Changing a nanobody against a halobacterial ArsR family regulator

The target is an ArsR family transcriptional regulator from Halobacteria.

Target sequence: MSDNAVSEEPDVADVVGLLDDEHVRSILVATSAEPLSAKELGEHCDLSVSSIYRRVDELCDCALLAERTRPRRDGHHETVYVSTLDRFELTIRDGELDWTIDRTESDPADELSRMWGQL

Starting nanobody, numbered sequentially rather than by an antibody scheme: QVQLVESGGGLVQTGDSLRLSCAASGRTDGIISMGWFRQAPGKERELVAAIGSYSPVTYYADFAKGRFTISRDNAKNMLYLRMSSLKPEDTAVYYCAAIGRDDDELDLDRAKYWGQGTQVTVSS

In silico complex, binder last:
Amino acid sequence: MSDNAVSEEPDVADVVGLLDDEHVRSILVATSAEPLSAKELGEHCDLSVSSIYRRVDELCDCALLAERTRPRRDGHHETVYVSTLDRFELTIRDGELDWTIDRTESDPADELSRMWGQL
Amino acid sequence: QVQLVESGGGLVQTGDSLRLSCAASGRTDGIISMGWFRQAPGKERELVAAIGSYSPVTYYADFAKGRFTISRDNAKNMLYLRMSSLKPEDTAVYYCAAIGRDDDELDLDRAKYWGQGTQVTVSS
């Protein structure tokens, strides 16, 4: 979209580009099973926390990953991530391209608002 | 470090339109999202609209829906808020804001950066 686009959905190119990254796919799979912190994702994916943060920030921006807060036993709170991607479909039929993203329980605009509210 | 400078505020009449601008500088490559807040006299600062850094996903507060449009120009590191059908209730100081991660090796937490604000006054 141009400079005046008002959209609550990411572009298909952004989603396809993210899904091409094997580590992104691993993050989505792991966080679909349970909420995980950046540290836990680093251990699961064998990546540095910095490498995880870059990817989760991109995924959150595209509303494919949601942030939640989890209390720790020491009384502090930590950010955990949950996959919101249920299904991605790309259909080419009769000279037309169509795509859909089905999400679990999350609206992209609400997730963006939640990110701002946590600070 | 990220620095944000707003412009475009002023005195307008009910029903007018106004476009606010925000120039971002410094370590802009770490910005995750940008947004606009406002604070009217005697009220709490409130989120007006936000936009993602990597995609055009947007959020609008209920009072802004249908009247305000947030947009950005990544090449110029600019954030915009087009406000139309302005009402006296929109009178406030408007702040540009950004969320990013400090590039310091020891601080990977997100931080919120603020501009100095620009006054919008809508007369009846």
């Amino acid at each position: 979209m141009s400079d005046n686009a008002v959209s609550e959905e990411p572009d298909v190119a952004d989603v396809v580009g993210l899904l091409d990254d094997e580590h992104v796919r691993s993050i989505l799979v792991a966080t679909s099973a349970e909420p995980l912190s950046a540290k836990e994702l680093g251990e699961h994916c064998d990546l540095s926390v910095s490498s995880i943060y870059r990817r989760v920030d991109e995924l959150c921006d595209c509303a494919l990953l949601a942030e939640r807060t989890r209390p720790r036993r020491d009384g502090h709170h930590e950010t955990v991530y949950v996959s919101t991607l249920d299904r991605f479909e790309l259909t080419i039929r009769d000279g037309e391209l169509d795509w859909t993203i089905d999400r679990t329980e999350s609206d992209p605009a609400d997730e963006l608002s939640r990110m701002w509210g946590q600070l | 470090q990220v620095q944000l400078v707003e412009s475009g505020g002023g005195l307008v009449q009910t029903g007018d339109s106004l476009r606010l601008s925000c120039a971002a500088s410094g370590r802009t490559d770490g910005i995750i999202s940008m947004g606009w807040f406002r604070q009217a006299p005697g009220k709490e600062r409130e989120l007006v609209a936000a936009i993602g850094s990597y995609s055009p996903v947007t959020y609008y507060a209920d009072f802004a829906k249908g009247r305000f449009t947030i947009s950005r120009d990544n090449a110029k590191n600019m954030l915009y808020l087009r406000m139309s059908s302005l009402k006296p209730e929109d009178t406030a100081v408007y702040y540009c804001a950004a969320i990013g991660r400090d590039d310091d090796e020891l601080d990977l937490d997100r931080a919120k950066y603020w501009g100095q604000g620009t006054q919008v006054t809508v007369s009846s």

Every structure and binding outcome here is a computed prediction, not a measurement.

In silico, V57I should raise affinity for the target. The binder's V57, in CDR2, rests against target P10 and P108. Isoleucine keeps both contacts and also reaches target C62, so its extra carbon probably fills this nonpolar patch better. This candidate becomes the incumbent, the best design so far and the base for further changes.

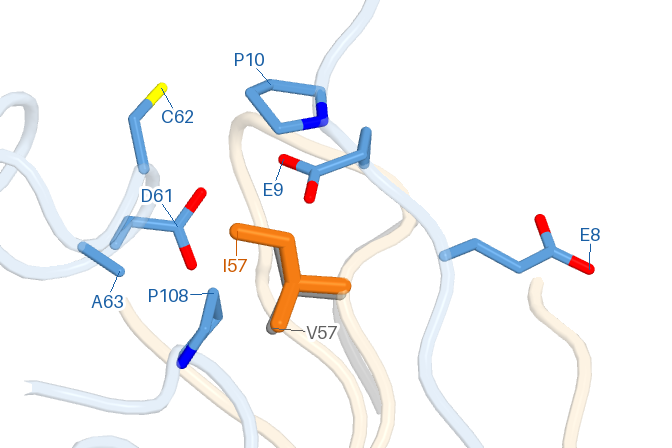
V57I, with the old side chain gray, the new one orange, and target residues including P10, C62 and P108 blue. Here and below, any dashes link polar atoms that lie close in one sampled model; some don't hold up in repeat predictions, and the text doesn't count them.

With I99L in CDR3, the binder is expected to bind more strongly. Leucine stays against target M115 and W116 but gives up target L119. Elsewhere, binder I57 gains target A63, while binder K112 loses its hydrogen bond to the L119 backbone. Moving the side chain's branch outward may improve the fit enough to outweigh these losses. I99L is carried forward.

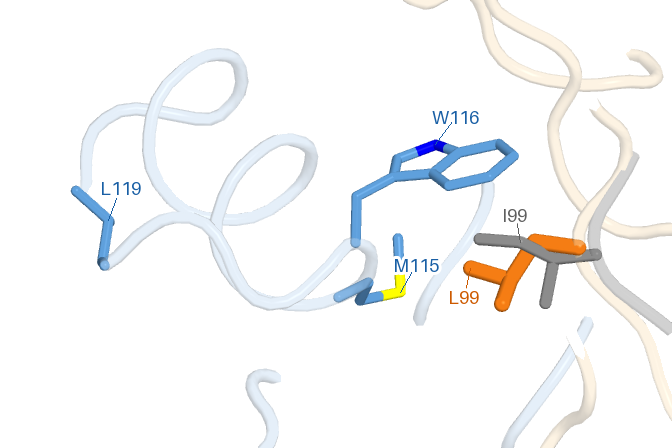
I99L beside target M115, W116 and L119.

R101I+E105D is flagged as probably far looser than the incumbent. In CDR3, binder R101 lies against target Y53 and forms a salt bridge with target D57, whereas binder E105 has no lasting contact. The candidate cannot be placed reliably on the target. Losing the charge pair is a plausible cause, but the two changes are not separated here.

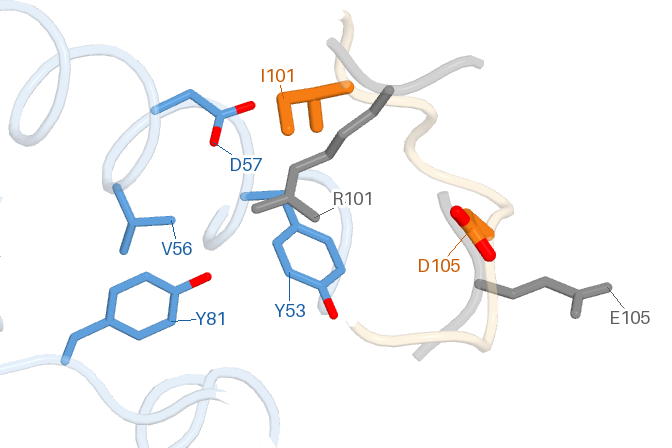
R101I+E105D laid onto the incumbent's pose, near target Y53, D57 and Y81.

In silico, E105I should sharply lower affinity. Although binder E105 has no steady partner on the target, replacing it leaves no dependable binding mode. The contacts do not explain this, though a hydrophobic residue in this acidic stretch might disturb the shape of CDR3.

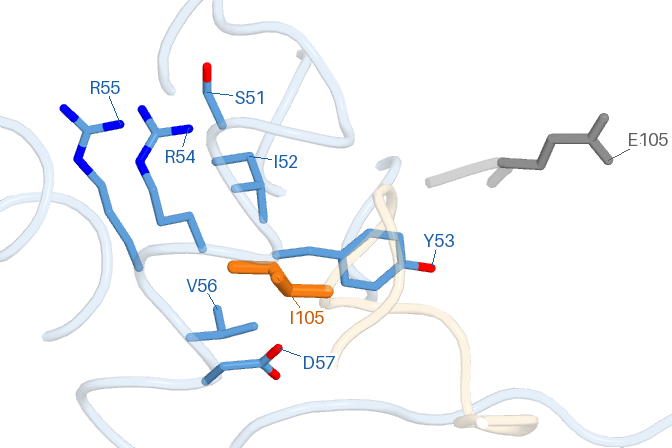
E105I laid onto the incumbent's pose, with target S51 through D57.

If the binder receives S33T+S55F, it is predicted to bind much less strongly. Its S33, in CDR1, hydrogen-bonds to target W116. Its S55, in CDR2, nestles against target P10 and C62 and hydrogen-bonds to target D61. The candidate finds no convincing placement. Phenylalanine adds bulk and removes a hydroxyl, while threonine may crowd W116, so either could be responsible.

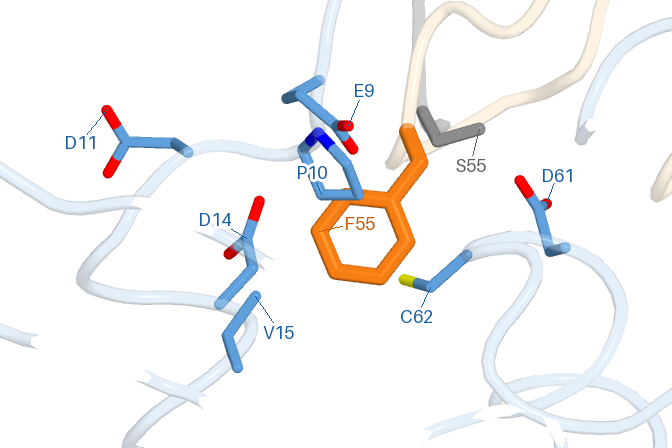
S55F laid onto the incumbent's pose, near target P10, D61 and C62.

The prediction flags A111S as probably much looser than the incumbent. Neither residue at this CDR3 position holds a contact with the target. Yet over in CDR2, binder S55 loses a backbone hydrogen bond to target D61, and binder I57 leaves target A63. The added hydroxyl may act indirectly, by altering how the binder sits.

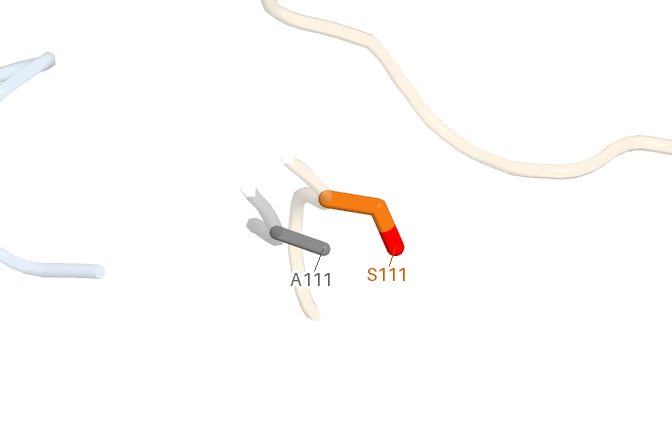
A111S, with no target residue close enough to draw.

In silico, D107S+R110Y should greatly reduce affinity. In CDR3, binder D107 has no regular target partner, but binder R110 forms salt bridges with target D57 and E67. No trustworthy complex emerges for the candidate. Neutral tyrosine cannot replace those charge pairs, which is the likelier explanation, although D107S may contribute.

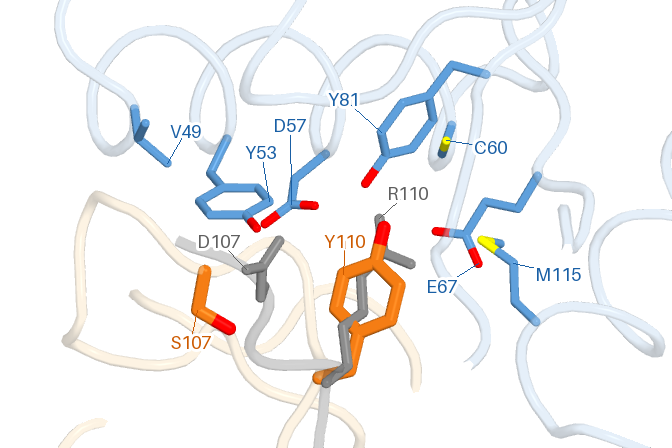
D107S+R110Y laid onto the incumbent's pose, near target Y53, D57 and E67.

Given G52A+D109E, the binder is expected to bind more strongly. In CDR2, binder A52 only grazes target D61 and L112, as glycine does, and CDR3 position 109 has no steady contact before or after. Binder Y59 even loses target L112, so the contacts do not explain the gain. Alanine might stiffen CDR2, but neither change can take sole credit. Both join V57I and I99L in the incumbent.

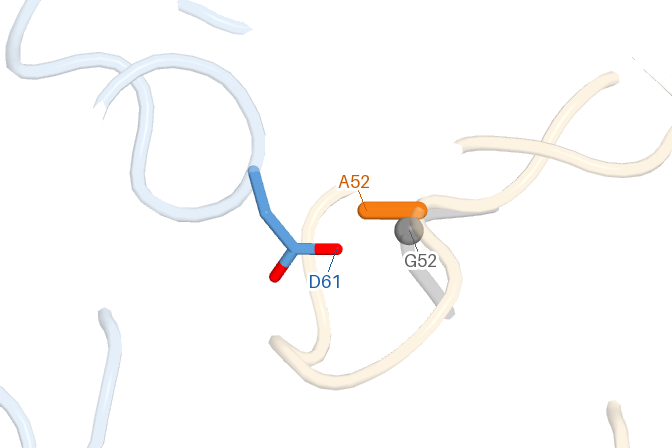
G52A beside target D61.

Y54G is predicted to be looser than the incumbent. Glycine preserves this CDR2 position's backbone hydrogen bond to target D61 but loses the tyrosine's packing against it. Neighboring binder S55 also loses packing and a hydrogen bond there. A side chain at position 54 probably helps hold the loop around the aspartate.

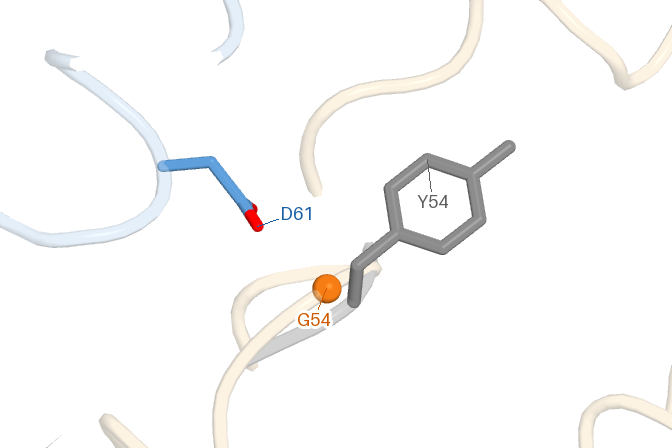
Y54G beside target D61.

In silico, S53W should leave affinity about the same. This CDR2 position hydrogen-bonds to target D61 through its backbone with either residue, which may be why it tolerates so much more bulk. Binder I57 picks up target L112 without clear benefit, and the change is not kept.

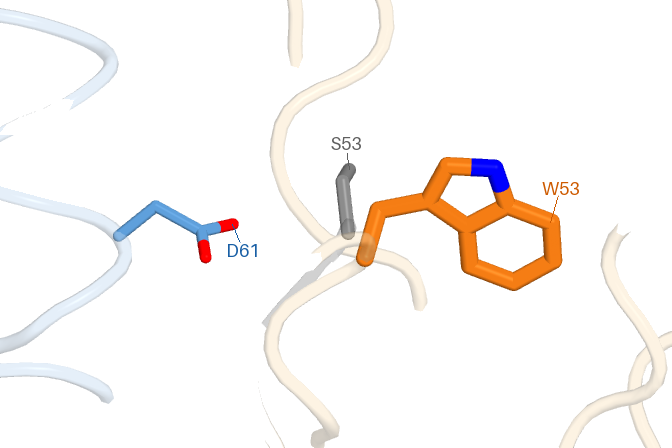
S53W beside target D61.

With L106M, the binder is expected to bind about as strongly. Neither leucine nor methionine at this CDR3 position consistently meets the target, so the conservative swap seems to have little to act on. The incumbent stays.

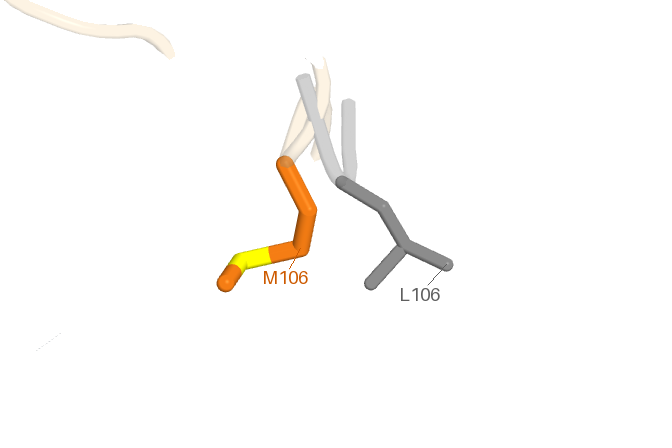
L106M, with no target residue near enough to show.

I57V is flagged in the prediction as far looser than the incumbent. Binder I57 now lies against target C62, A63 and P108, and with valine restored the binder has no reliable placement. This agrees with the earlier preference for isoleucine. The starting design does dock with valine, however, so the size of the penalty may depend on the changes made since.

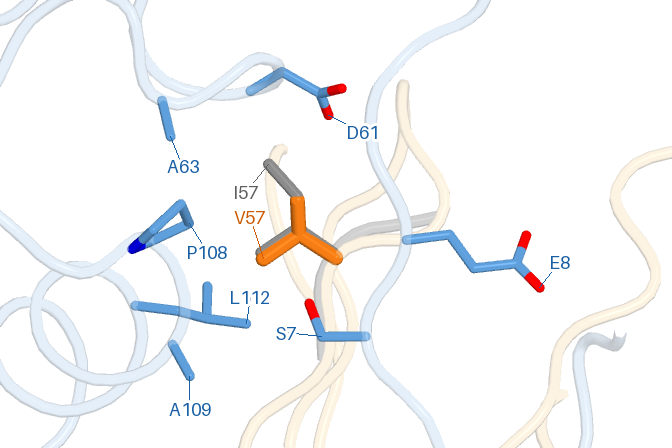
I57V laid onto the incumbent's pose, near target A63, P108 and L112.

In silico, K112H should lower affinity substantially. Binder K112, in CDR3, leans on target W116 and hydrogen-bonds to its backbone. Histidine touches target W116 and L119 but lacks that bond. Binder Y54 also slips off target D61, and binder P56 off target E8. Lysine's reach and flexibility may help seat the wider interface.

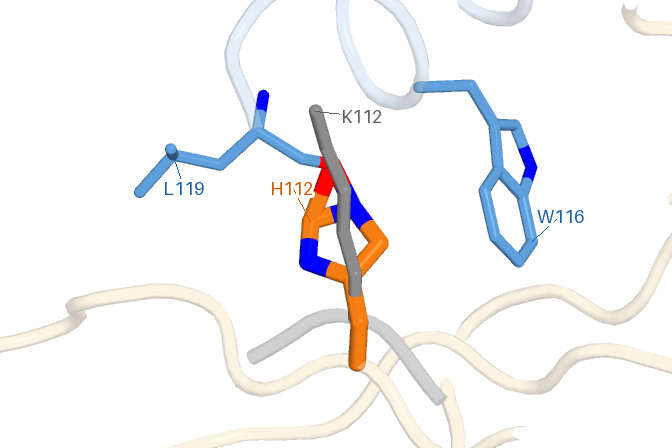
K112H beside target W116 and L119.

If CDR3 takes D102E+L108K, the binder is predicted to bind much less strongly. Position 102 has no steady contact either way, but binder L108 rests on target Y53 and lysine does not. The binder shifts, its S55 losing part of its hold on target D61 and its P56 leaving target E8. A charge may suit the tyrosine's ring poorly, though D102E could share the blame.

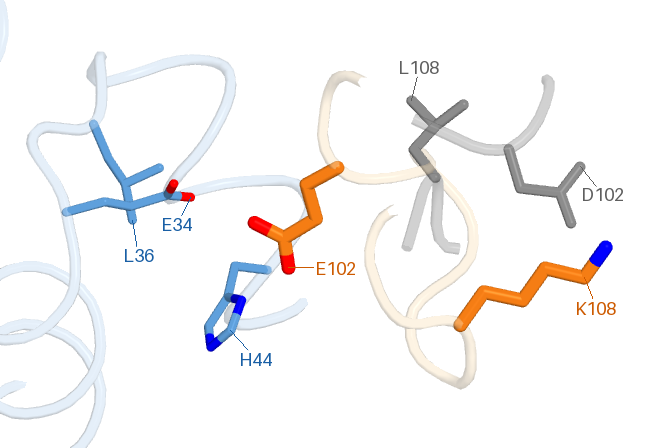
D102E+L108K, with the old binder laid onto the new pose, near target E34, L36 and H44.

R101Y is predicted to be far looser than the incumbent. Binder R101 packs against target Y53, pairs with target D57 and now also hydrogen-bonds to target Y81. With tyrosine, no credible complex forms. This change isolates position 101 and suggests that an aromatic ring cannot stand in for arginine's length and positive charge.

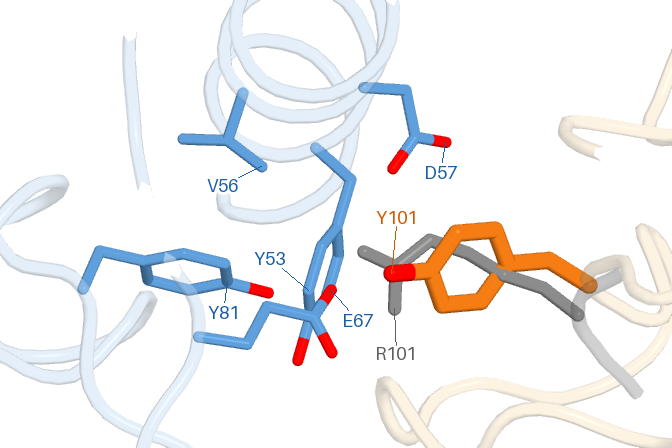
R101Y laid onto the incumbent's pose, near target Y53, D57 and Y81.

In silico, I51F should greatly lower affinity. Binder I51, in CDR2, only brushes target L112, yet phenylalanine leaves the binding mode uncertain. So faint a contact does not explain the result. The larger ring may instead disrupt the nanobody's own packing beneath the loop.

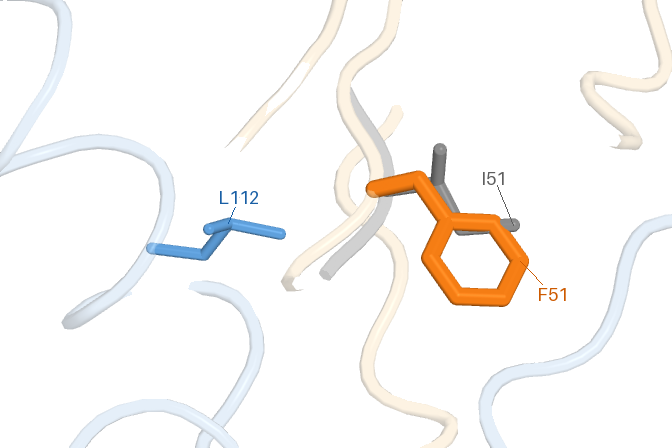
I51F laid onto the incumbent's pose, near target L112.

With L108Y, the binder is expected to bind about as strongly. Tyrosine rests on target Y53 just as leucine does, suggesting that either an aliphatic or an aromatic surface serves at this CDR3 position. The change is not kept.

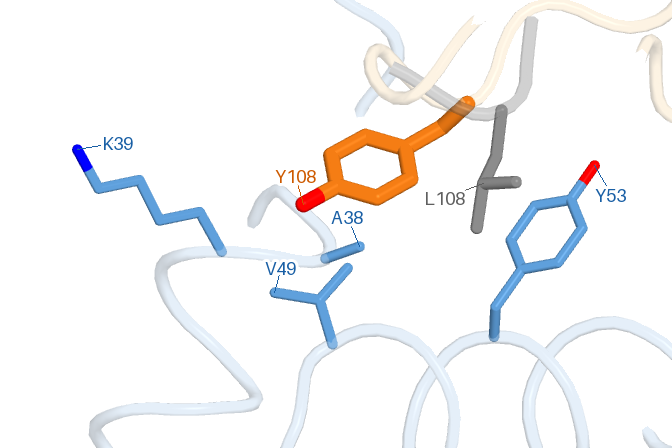
L108Y near target A38, K39, V49 and Y53.

The best design overall is V57I+I99L+G52A+D109E. It is predicted to bind far better than the starting nanobody, with moderate confidence in the modeled interface.

Final sequence: QVQLVESGGGLVQTGDSLRLSCAASGRTDGIISMGWFRQAPGKERELVAAIASYSPITYYADFAKGRFTISRDNAKNMLYLRMSSLKPEDTAVYYCAALGRDDDELDLERAKYWGQGTQVTVSS

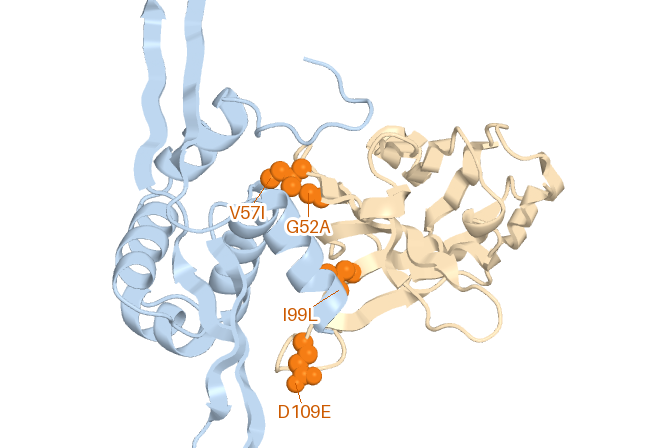
The final complex, with the target pale blue, the binder pale orange, and the side chains changed by V57I+I99L+G52A+D109E as orange spheres.

For this target, the predictions favor well-fitted aliphatic side chains on two nonpolar patches: isoleucine at binder position 57, against target C62, A63 and P108, and leucine at binder position 99, against target M115 and W116. Binder S33, F37, A50, A97 and K112 also surround that tryptophan, with lysine preferred over histidine at 112. Target Y53 accepts either leucine or tyrosine at binder position 108.

The target's acidic residues appear to need two kinds of partner. Target D57 and E67 favor positive charge, with binder R101 pairing with D57 and binder R110 with both. Target D61 favors hydrogen bonds from binder positions 53 to 55, where 53 tolerates bulk, 54 does better as tyrosine than glycine, and 55 is most safely left as serine. Binder A52 and E109 are supported only as a pair.

The predictions argue against removing either arginine, shortening binder I57 and, less certainly, putting bulk at position 55 or charge at 108. They also warn against assuming that a residue with little target contact is free to change, since I51F, E105I and A111S each carry a large predicted cost.